Client: The target is a putative ScnA-like protein from Pseudomonadota, possibly just one domain of it.

Target sequence: MPLFHAGERIRVLDLGKAGHVRIPAYVRGHVGTVVQFCGVFLNPEDLAIGNAGGCVVGCYRVEFLQTDLWTDYSEYPDDTLVTEIYEHWMEPAHG

Starting minibinder: GRLLDEDELRRLLADSSFQERIRRLALRVFRDDDDLDVEDLEYDVTGDLIQIRSKEYPDWVFDIFVNAESGGVVKVQAIRLN

Here is the predicted structure of the unmutated complex.
Amino acid sequence: MPLFHAGERIRVLDLGKAGHVRIPAYVRGHVGTVVQFCGVFLNPEDLAIGNAGGCVVGCYRVEFLQTDLWTDYSEYPDDTLVTEIYEHWMEPAHG
Amino acid sequence: GRLLDEDELRRLLADSSFQERIRRLALRVFRDDDDLDVEDLEYDVTGDLIQIRSKEYPDWVFDIFVNAESGGVVKVQAIRLN
Repeated sequence: MPLFHAGERIRVLDLGKAGHVRIPAYVRGHVGTVVQFCGVFLNPEDLAIGNAGGCVVGCYRVEFLQTDLWTDYSEYPDDTLVTEIYEHWMEPAHG
Repeated sequence: GRLLDEDELRRLLADSSFQERIRRLALRVFRDDDDLDVEDLEYDVTGDLIQIRSKEYPDWVFDIFVNAESGGVVKVQAIRLN
């Protein structure tokens, strides 16, 4: 059972982790909408340091509004961006 | 929403206004996510996505999907090809 469902609003955590992390910097702290559950995969942050024995984590496609991500962007206010976010970077968000 | 297919993407990419939108998005993503200063971009349509490559950083590619109703970018994925 996936932790998050399509249509659900989530906030991307800002965990302050150093080193190789697999979350785009521009989405950290922002709220997006879950579009789709992609499945479970080995944690990519473990794989990046050569640890193939890490835990599996869920992966989701999450949609953001580009004007929320970049405050100086206003040309196309309906433009969205969908990217893959792993569940350990996600928490439920209100509104 | 429905994603654009290959023929629709090729027509859209021929529009210079759309190309400028995609160029600015790619430059912001390269800068903010990977700290890469990119000057030249190449675009290729493959199936239902646009692949954006940099001549300066040939190991990187971005995949772009476009929503048919809004024309908005649906997915951006930075991939190191090694």

Consultant: All structures and outcomes here come from computation, and none from experiment.

Client: The first trial changes the binder's V to I at position 29, in helix 2, and K to F at position 75, in strand 4. What happens?

Consultant: V29 rests against target Y26 and W70, while K75 only grazes target V82 and E84. The pair outperforms the start in silico and becomes the baseline. The binder repositions, with I29 against target Y26 and L81 and F75 against target V82, though hydrogen bonds to target Y76 and W70 disappear. Added hydrophobic contact may explain the gain, but neither substitution is isolated.

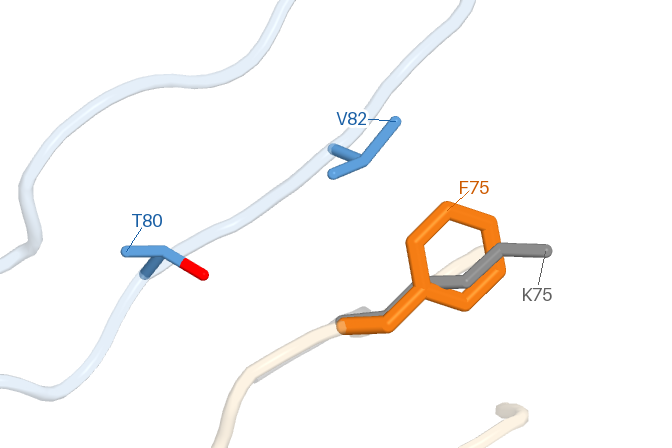
K to F at position 75 near target T80 and V82, with the old side chain gray, the new one orange and target residues blue. These views use one predicted model apiece and draw its polar contacts as dashes; the text counts only contacts that most of the models share.

Client: What about R to I at position 28, V to F at 73 and V to T at 76?

Consultant: R28, in helix 2, lies against target W70 and Y73 and forms a salt bridge with D72. Loop residue V73 and strand residue V76 make backbone hydrogen bonds along target D79, T80 and V82, and V76 touches target L81. The variant scores below the baseline. No reliable binding arrangement emerges, so lost charge, added bulk and added polarity all remain possible causes.

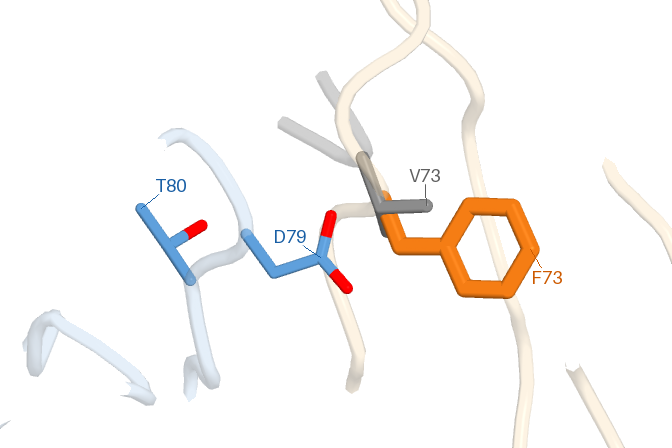
V to F at position 73, with target D79 and T80.

Client: And R to A at position 21, L to A at 25 and Q to M at 77?

Consultant: In helix 2, R21 touches target Y76 and pairs with D79, while L25 meets target W70. Q77, in strand 4, brushes target R61, V82 and E84. This set is predicted to be strongly deleterious. The binder has no dependable placement, perhaps because the alanines strip contacts from the helix.

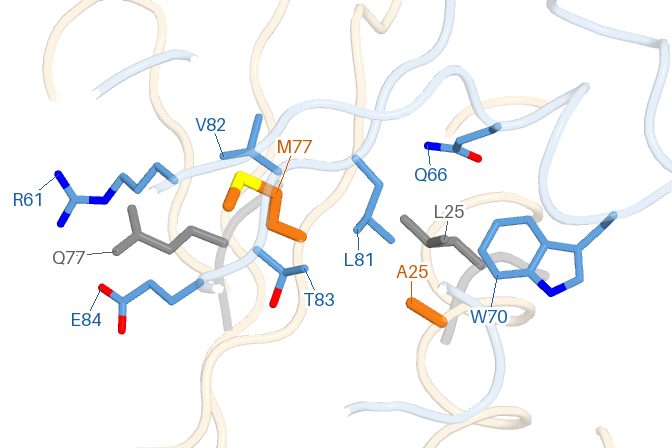
Q to M at position 77 and L to A at 25, overlaid on the earlier complex near target Q66, W70 and V82.

Client: How about D to E at position 32, I to V at 52 and F to H at 75?

Consultant: Neither D32, in a loop, nor I52, in strand 2, holds a steady target contact, while F75 leans on target V82. The variant scores far above the baseline and replaces it. H75 hydrogen-bonds to target T80, and the binder moves so that its R21 gains a salt bridge with target E75. E32 and V52 still lack stable contacts. The new polar interactions plausibly help, although the credit belongs to all three substitutions together.

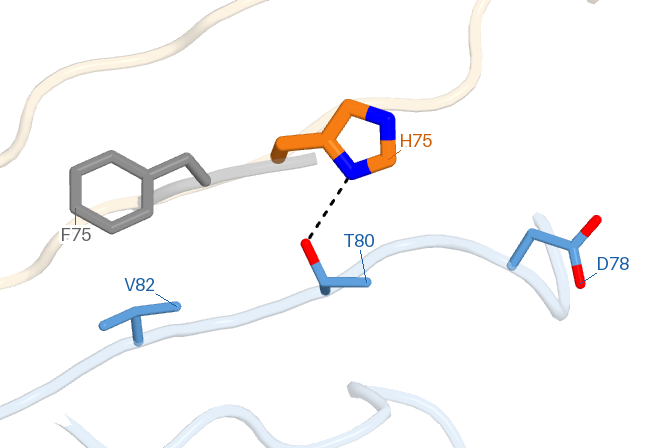
F to H at position 75, with target D78, T80 and V82.

Client: Take R to F at position 24, R to S at 28 and D to E at 33.

Consultant: R24, in helix 2, forms a salt bridge with target E75, R28 covers target W70 and Y73, and loop residue D33 has no lasting contact. The design underperforms badly in silico. F24 reaches both target rings, S28 keeps only W70, and E33 adds no contact. The binder shifts and its R21 also loses target E75, suggesting that aromatic contact cannot replace the charge pairing.

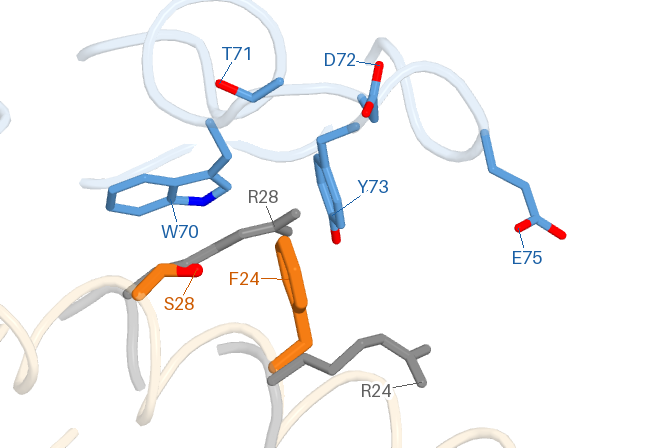
R to S at position 28 and R to F at 24, with target W70, Y73 and E75.

Client: What comes of D to E at position 33 with G to R at 72?

Consultant: D33 has no regular partner, and G72, in the loop before strand 4, skims target Y76 and D79. The pair is predicted to bind far worse than the baseline. No trustworthy complex results, and the old contacts do not explain why.

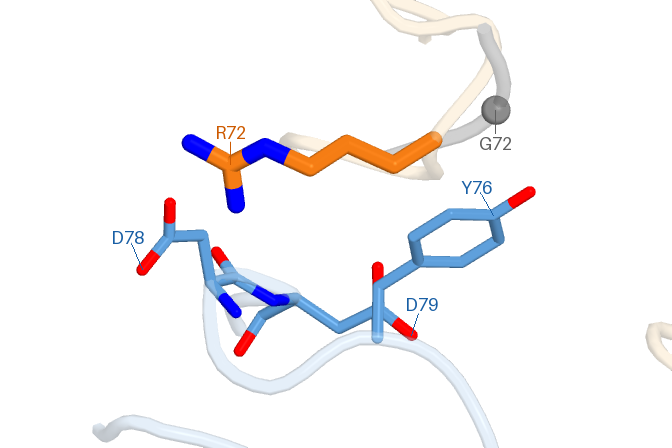
G to R at position 72, overlaid on the earlier complex near target Y76, D78 and D79.

Client: Consider R to F at position 24, L to A at 25 and R to S at 28.

Consultant: R24 pairs with target E75, L25 now just brushes target Q66, and R28 lies on target W70 and Y73. The variant scores far below the baseline. In a shifted complex, F24 meets target W70, while A25 and S28 only graze the target. Both salt bridges to target E75, from binder positions 21 and 24, are gone, a likely cost.

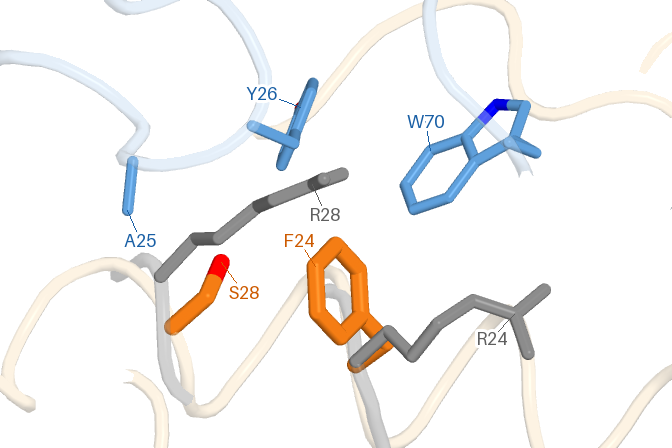
R to S at position 28 and R to F at 24, with target A25, Y26 and W70.

Client: And R to V at position 24 with R to M at 28?

Consultant: These are the arginines contacting target E75, W70 and Y73. Replacing them is predicted to be highly deleterious. The binder finds no convincing position. Methionine retains much of arginine's length, so hydrophobic reach alone seems insufficient with both charges removed.

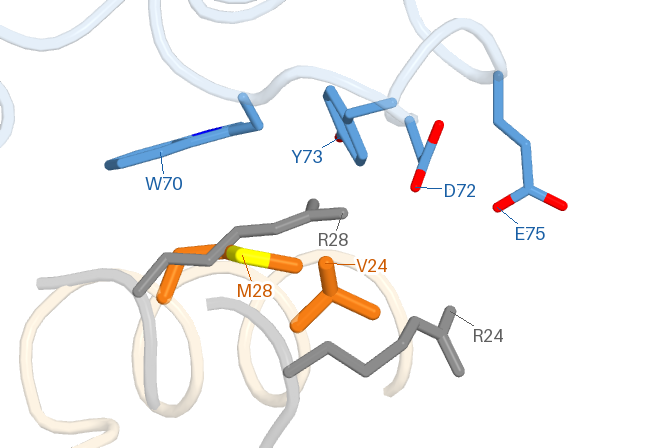
R to M at position 28 and R to V at 24, with target W70, D72, Y73 and E75.

Client: What about R to T at position 21, R to E at 24 and V to E at 74?

Consultant: R21 bridges target E75 and D79 and touches Y76, and R24 also pairs with target E75. V74, in strand 4, sits against target D79 and bonds through its backbone to D79 and T80. The set underperforms severely in silico. Its placement is uncertain, but putting glutamates opposite acidic residues probably turns attraction into repulsion.

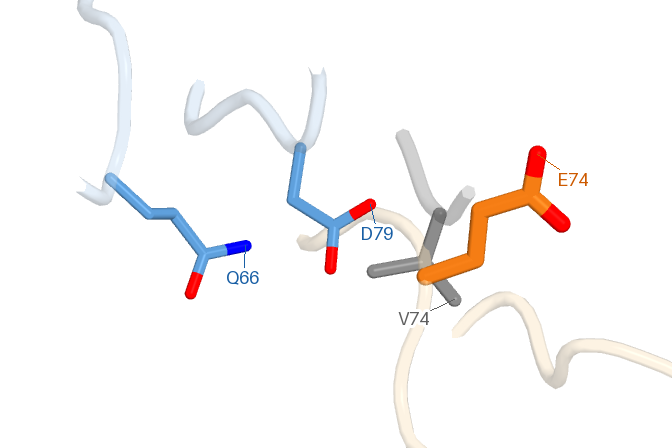
V to E at position 74, with target Q66 and D79.

Client: How do E to L at position 32, S to W at 70 and Q to W at 77 fare?

Consultant: E32 has no steady partner, loop residue S70 grazes target Y76, and Q77 hydrogen-bonds to target R61. Predicted binding is much worse. L32 gains target Y26 and W70, but both new tryptophans make only glancing contact. The binder moves, losing the bond to target R61 and the salt bridge from its R21 to target E75. Those losses may outweigh the hydrophobic gain.

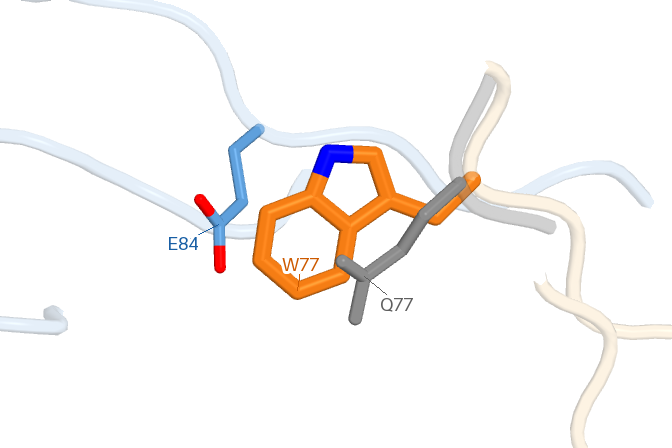
Q to W at position 77, with target E84.

Client: What of G to R at position 72 with V to T at 73?

Consultant: G72 skims target Y76 and D79, and V73 rests against target Y76 and D78. This pair is predicted to be beneficial and becomes the baseline. R72 lies against target Y76, while T73 keeps D78. A positive charge and a small polar side chain plausibly suit this acidic loop. The earlier loss with R72 therefore seems to depend on its companions.

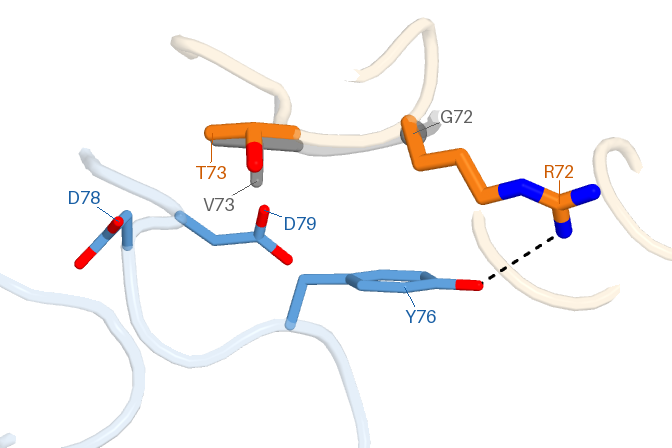
V to T at position 73 and G to R at 72, with target Y76, D78 and D79.

Client: And Q to R at position 19 with R to S at 28?

Consultant: Q19, in helix 2, has no stable target contact. R28 touches target W70 and Y73 and now also pairs with E75. The design scores far below the baseline. R19 finds no partner, S28 retains only target W70, and binder R21 and R72 lose their respective holds on target E75 and Y76. Losing R28 is the likelier cause, though it is not isolated.

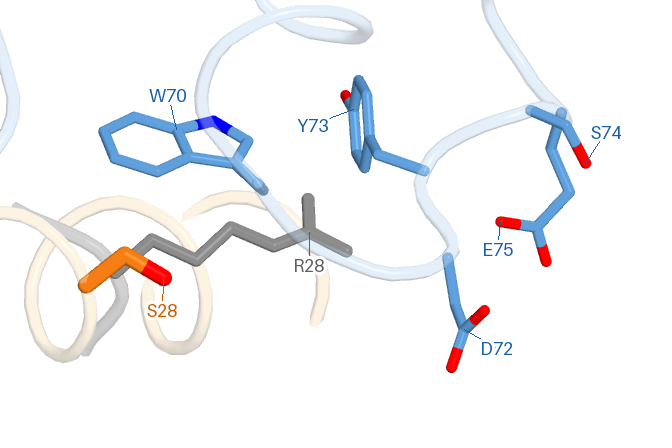
R to S at position 28, with target W70, Y73 and E75.

Client: What about F to Y at position 18 with T to V at 73?

Consultant: F18, in helix 2, has no consistent target contact, and T73 touches target D78. The pair is predicted to bind far worse. No reliable complex forms, and the contacts offer little explanation. Earlier baselines tolerate V73, so the added hydroxyl at position 18 may disturb the binder itself, or valine may fit poorly beside R72.

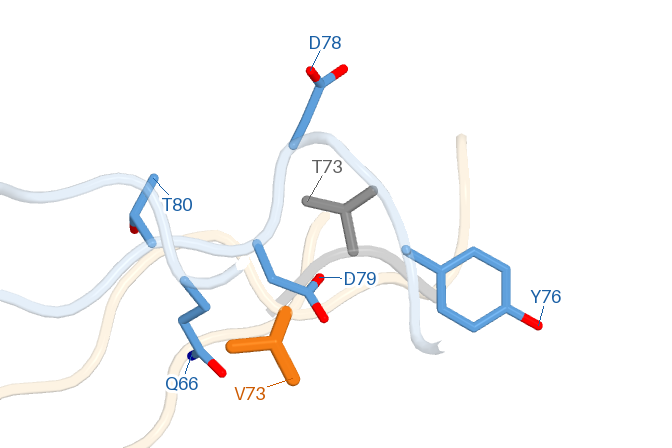
T to V at position 73, overlaid on the earlier complex near target Y76, D78 and D79.

Client: On this baseline, what do R to F at position 24, R to S at 28 and D to E at 33 do?

Consultant: Both arginines pair with target E75, R28 also covers target W70 and Y73, and D33 lacks a partner. Again the set underperforms heavily in silico. F24 takes over the target rings, S28 touches W70, and E33 stays unengaged. Binder R21 loses target E75 too, reinforcing the inference that this glutamate needs positive partners.

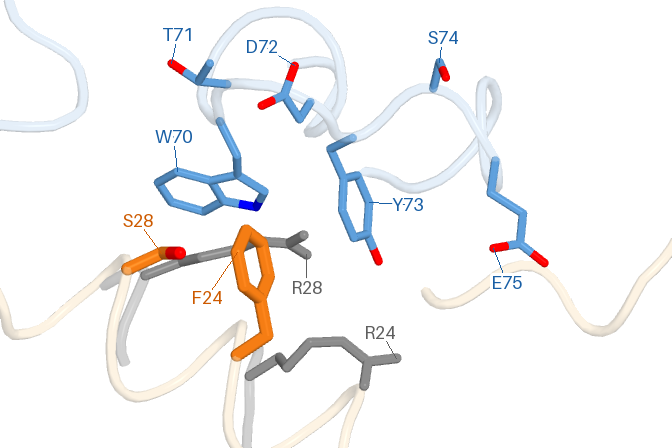
R to S at position 28 and R to F at 24, with target W70, D72, Y73 and E75.

Client: Take R to M at position 21, H to Q at 75 and V to I at 76.

Consultant: R21 contacts target E75, Y76 and D79, and H75 hydrogen-bonds to target T80. V76 touches target L81 and pairs its backbone with T80 and V82. The variant scores far below the baseline. It has no dependable placement. Losing R21's charge is a plausible cause, but the strand substitutions could contribute.

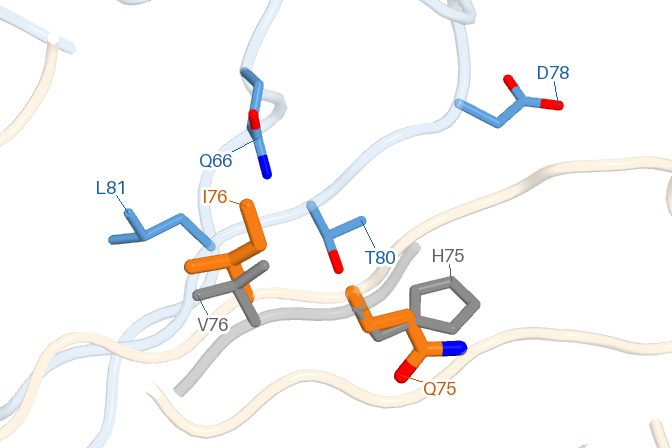
V to I at position 76 and H to Q at 75, overlaid on the earlier complex near target T80 and L81.

Client: How about V to E at position 76 with Q to I at 77?

Consultant: V76 holds target T80, L81 and V82, while Q77 now only brushes target R61 and V82. The pair is predicted to be strongly deleterious. E76 forms a salt bridge with target R61, and I77 takes over backbone pairing with target V82. The strand appears to slip, and target L81 loses both binder residues 29 and 76, which the new bridge evidently cannot offset.

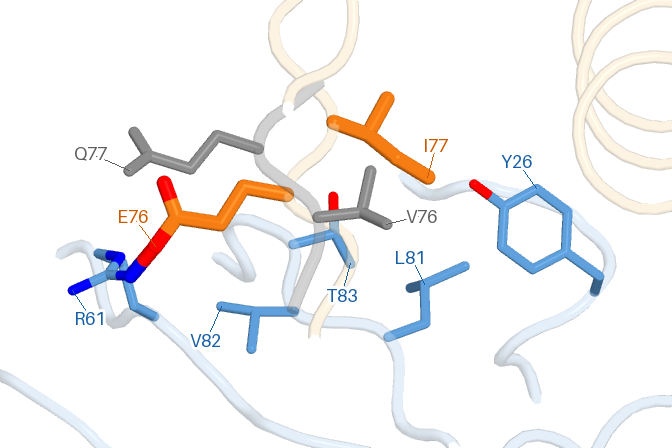
V to E at position 76 and Q to I at 77, with target R61, L81 and V82.

Client: And I to Q at position 29 with A to G at 78?

Consultant: I29 rests on target L81, and A78, in strand 4, makes backbone hydrogen bonds with target V82 and T83. The design is predicted to bind far worse. No credible arrangement emerges. Glutamine may suit the hydrophobic contact poorly, and flexible glycine may loosen the strand.

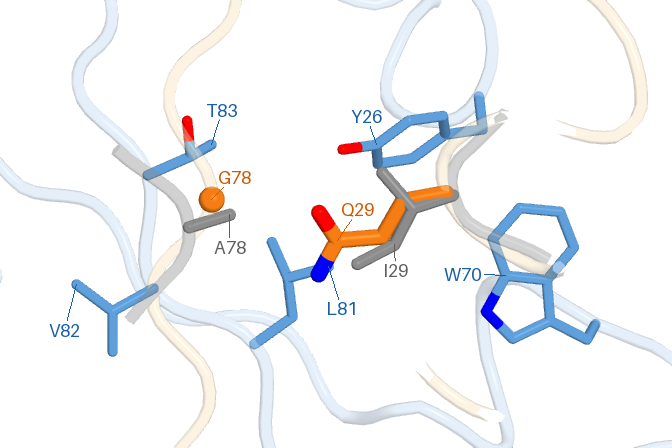
I to Q at position 29 and A to G at 78, with target L81, V82 and T83.

Client: Which design is best overall?

Consultant: The one from the trial introducing R72 and T73 together. It also carries I29, E32, V52 and H75, and scores far above the start, with a confidently predicted interface.

Final sequence: GRLLDEDELRRLLADSSFQERIRRLALRIFREDDDLDVEDLEYDVTGDLIQVRSKEYPDWVFDIFVNAESGRTVHVQAIRLN

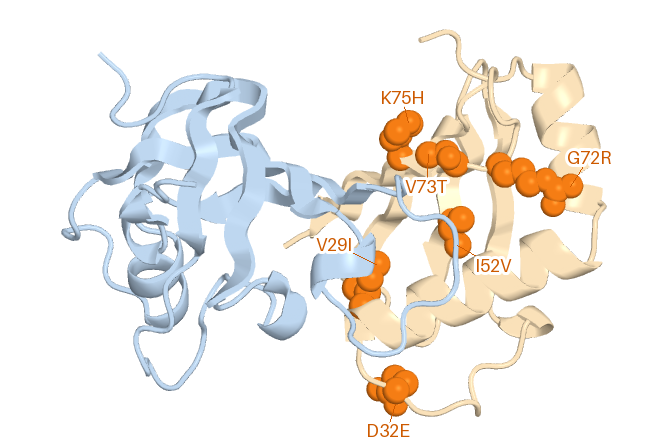
The final complex, with the target pale blue, the binder pale orange and side chains that differ from the start as orange spheres.

Client: What does this target want from a binder?

Consultant: The predictions favor arginines at binder positions 21, 24 and 28, whose charges meet target E75 and, for R21, D79. The long side chains at 21 and 28 also lie against the target's aromatic Y76, W70 and Y73, with binder L25 adding contact to W70.

They also favor backbone pairing of binder V74, V76 and A78 along target D79 to T83, hydrophobic I29 and V76 against target L81, and a hydrogen-bonding H75 beside target T80. Binder R72 with T73 suits the loop around target Y76 and D78.

Since the substitutions come in groups, individual preferences remain inferences. Still, the predictions argue against removing those helix arginines, facing the acidic loop with glutamates, putting polar side chains against target L81, or trading polar interactions for hydrophobic bulk.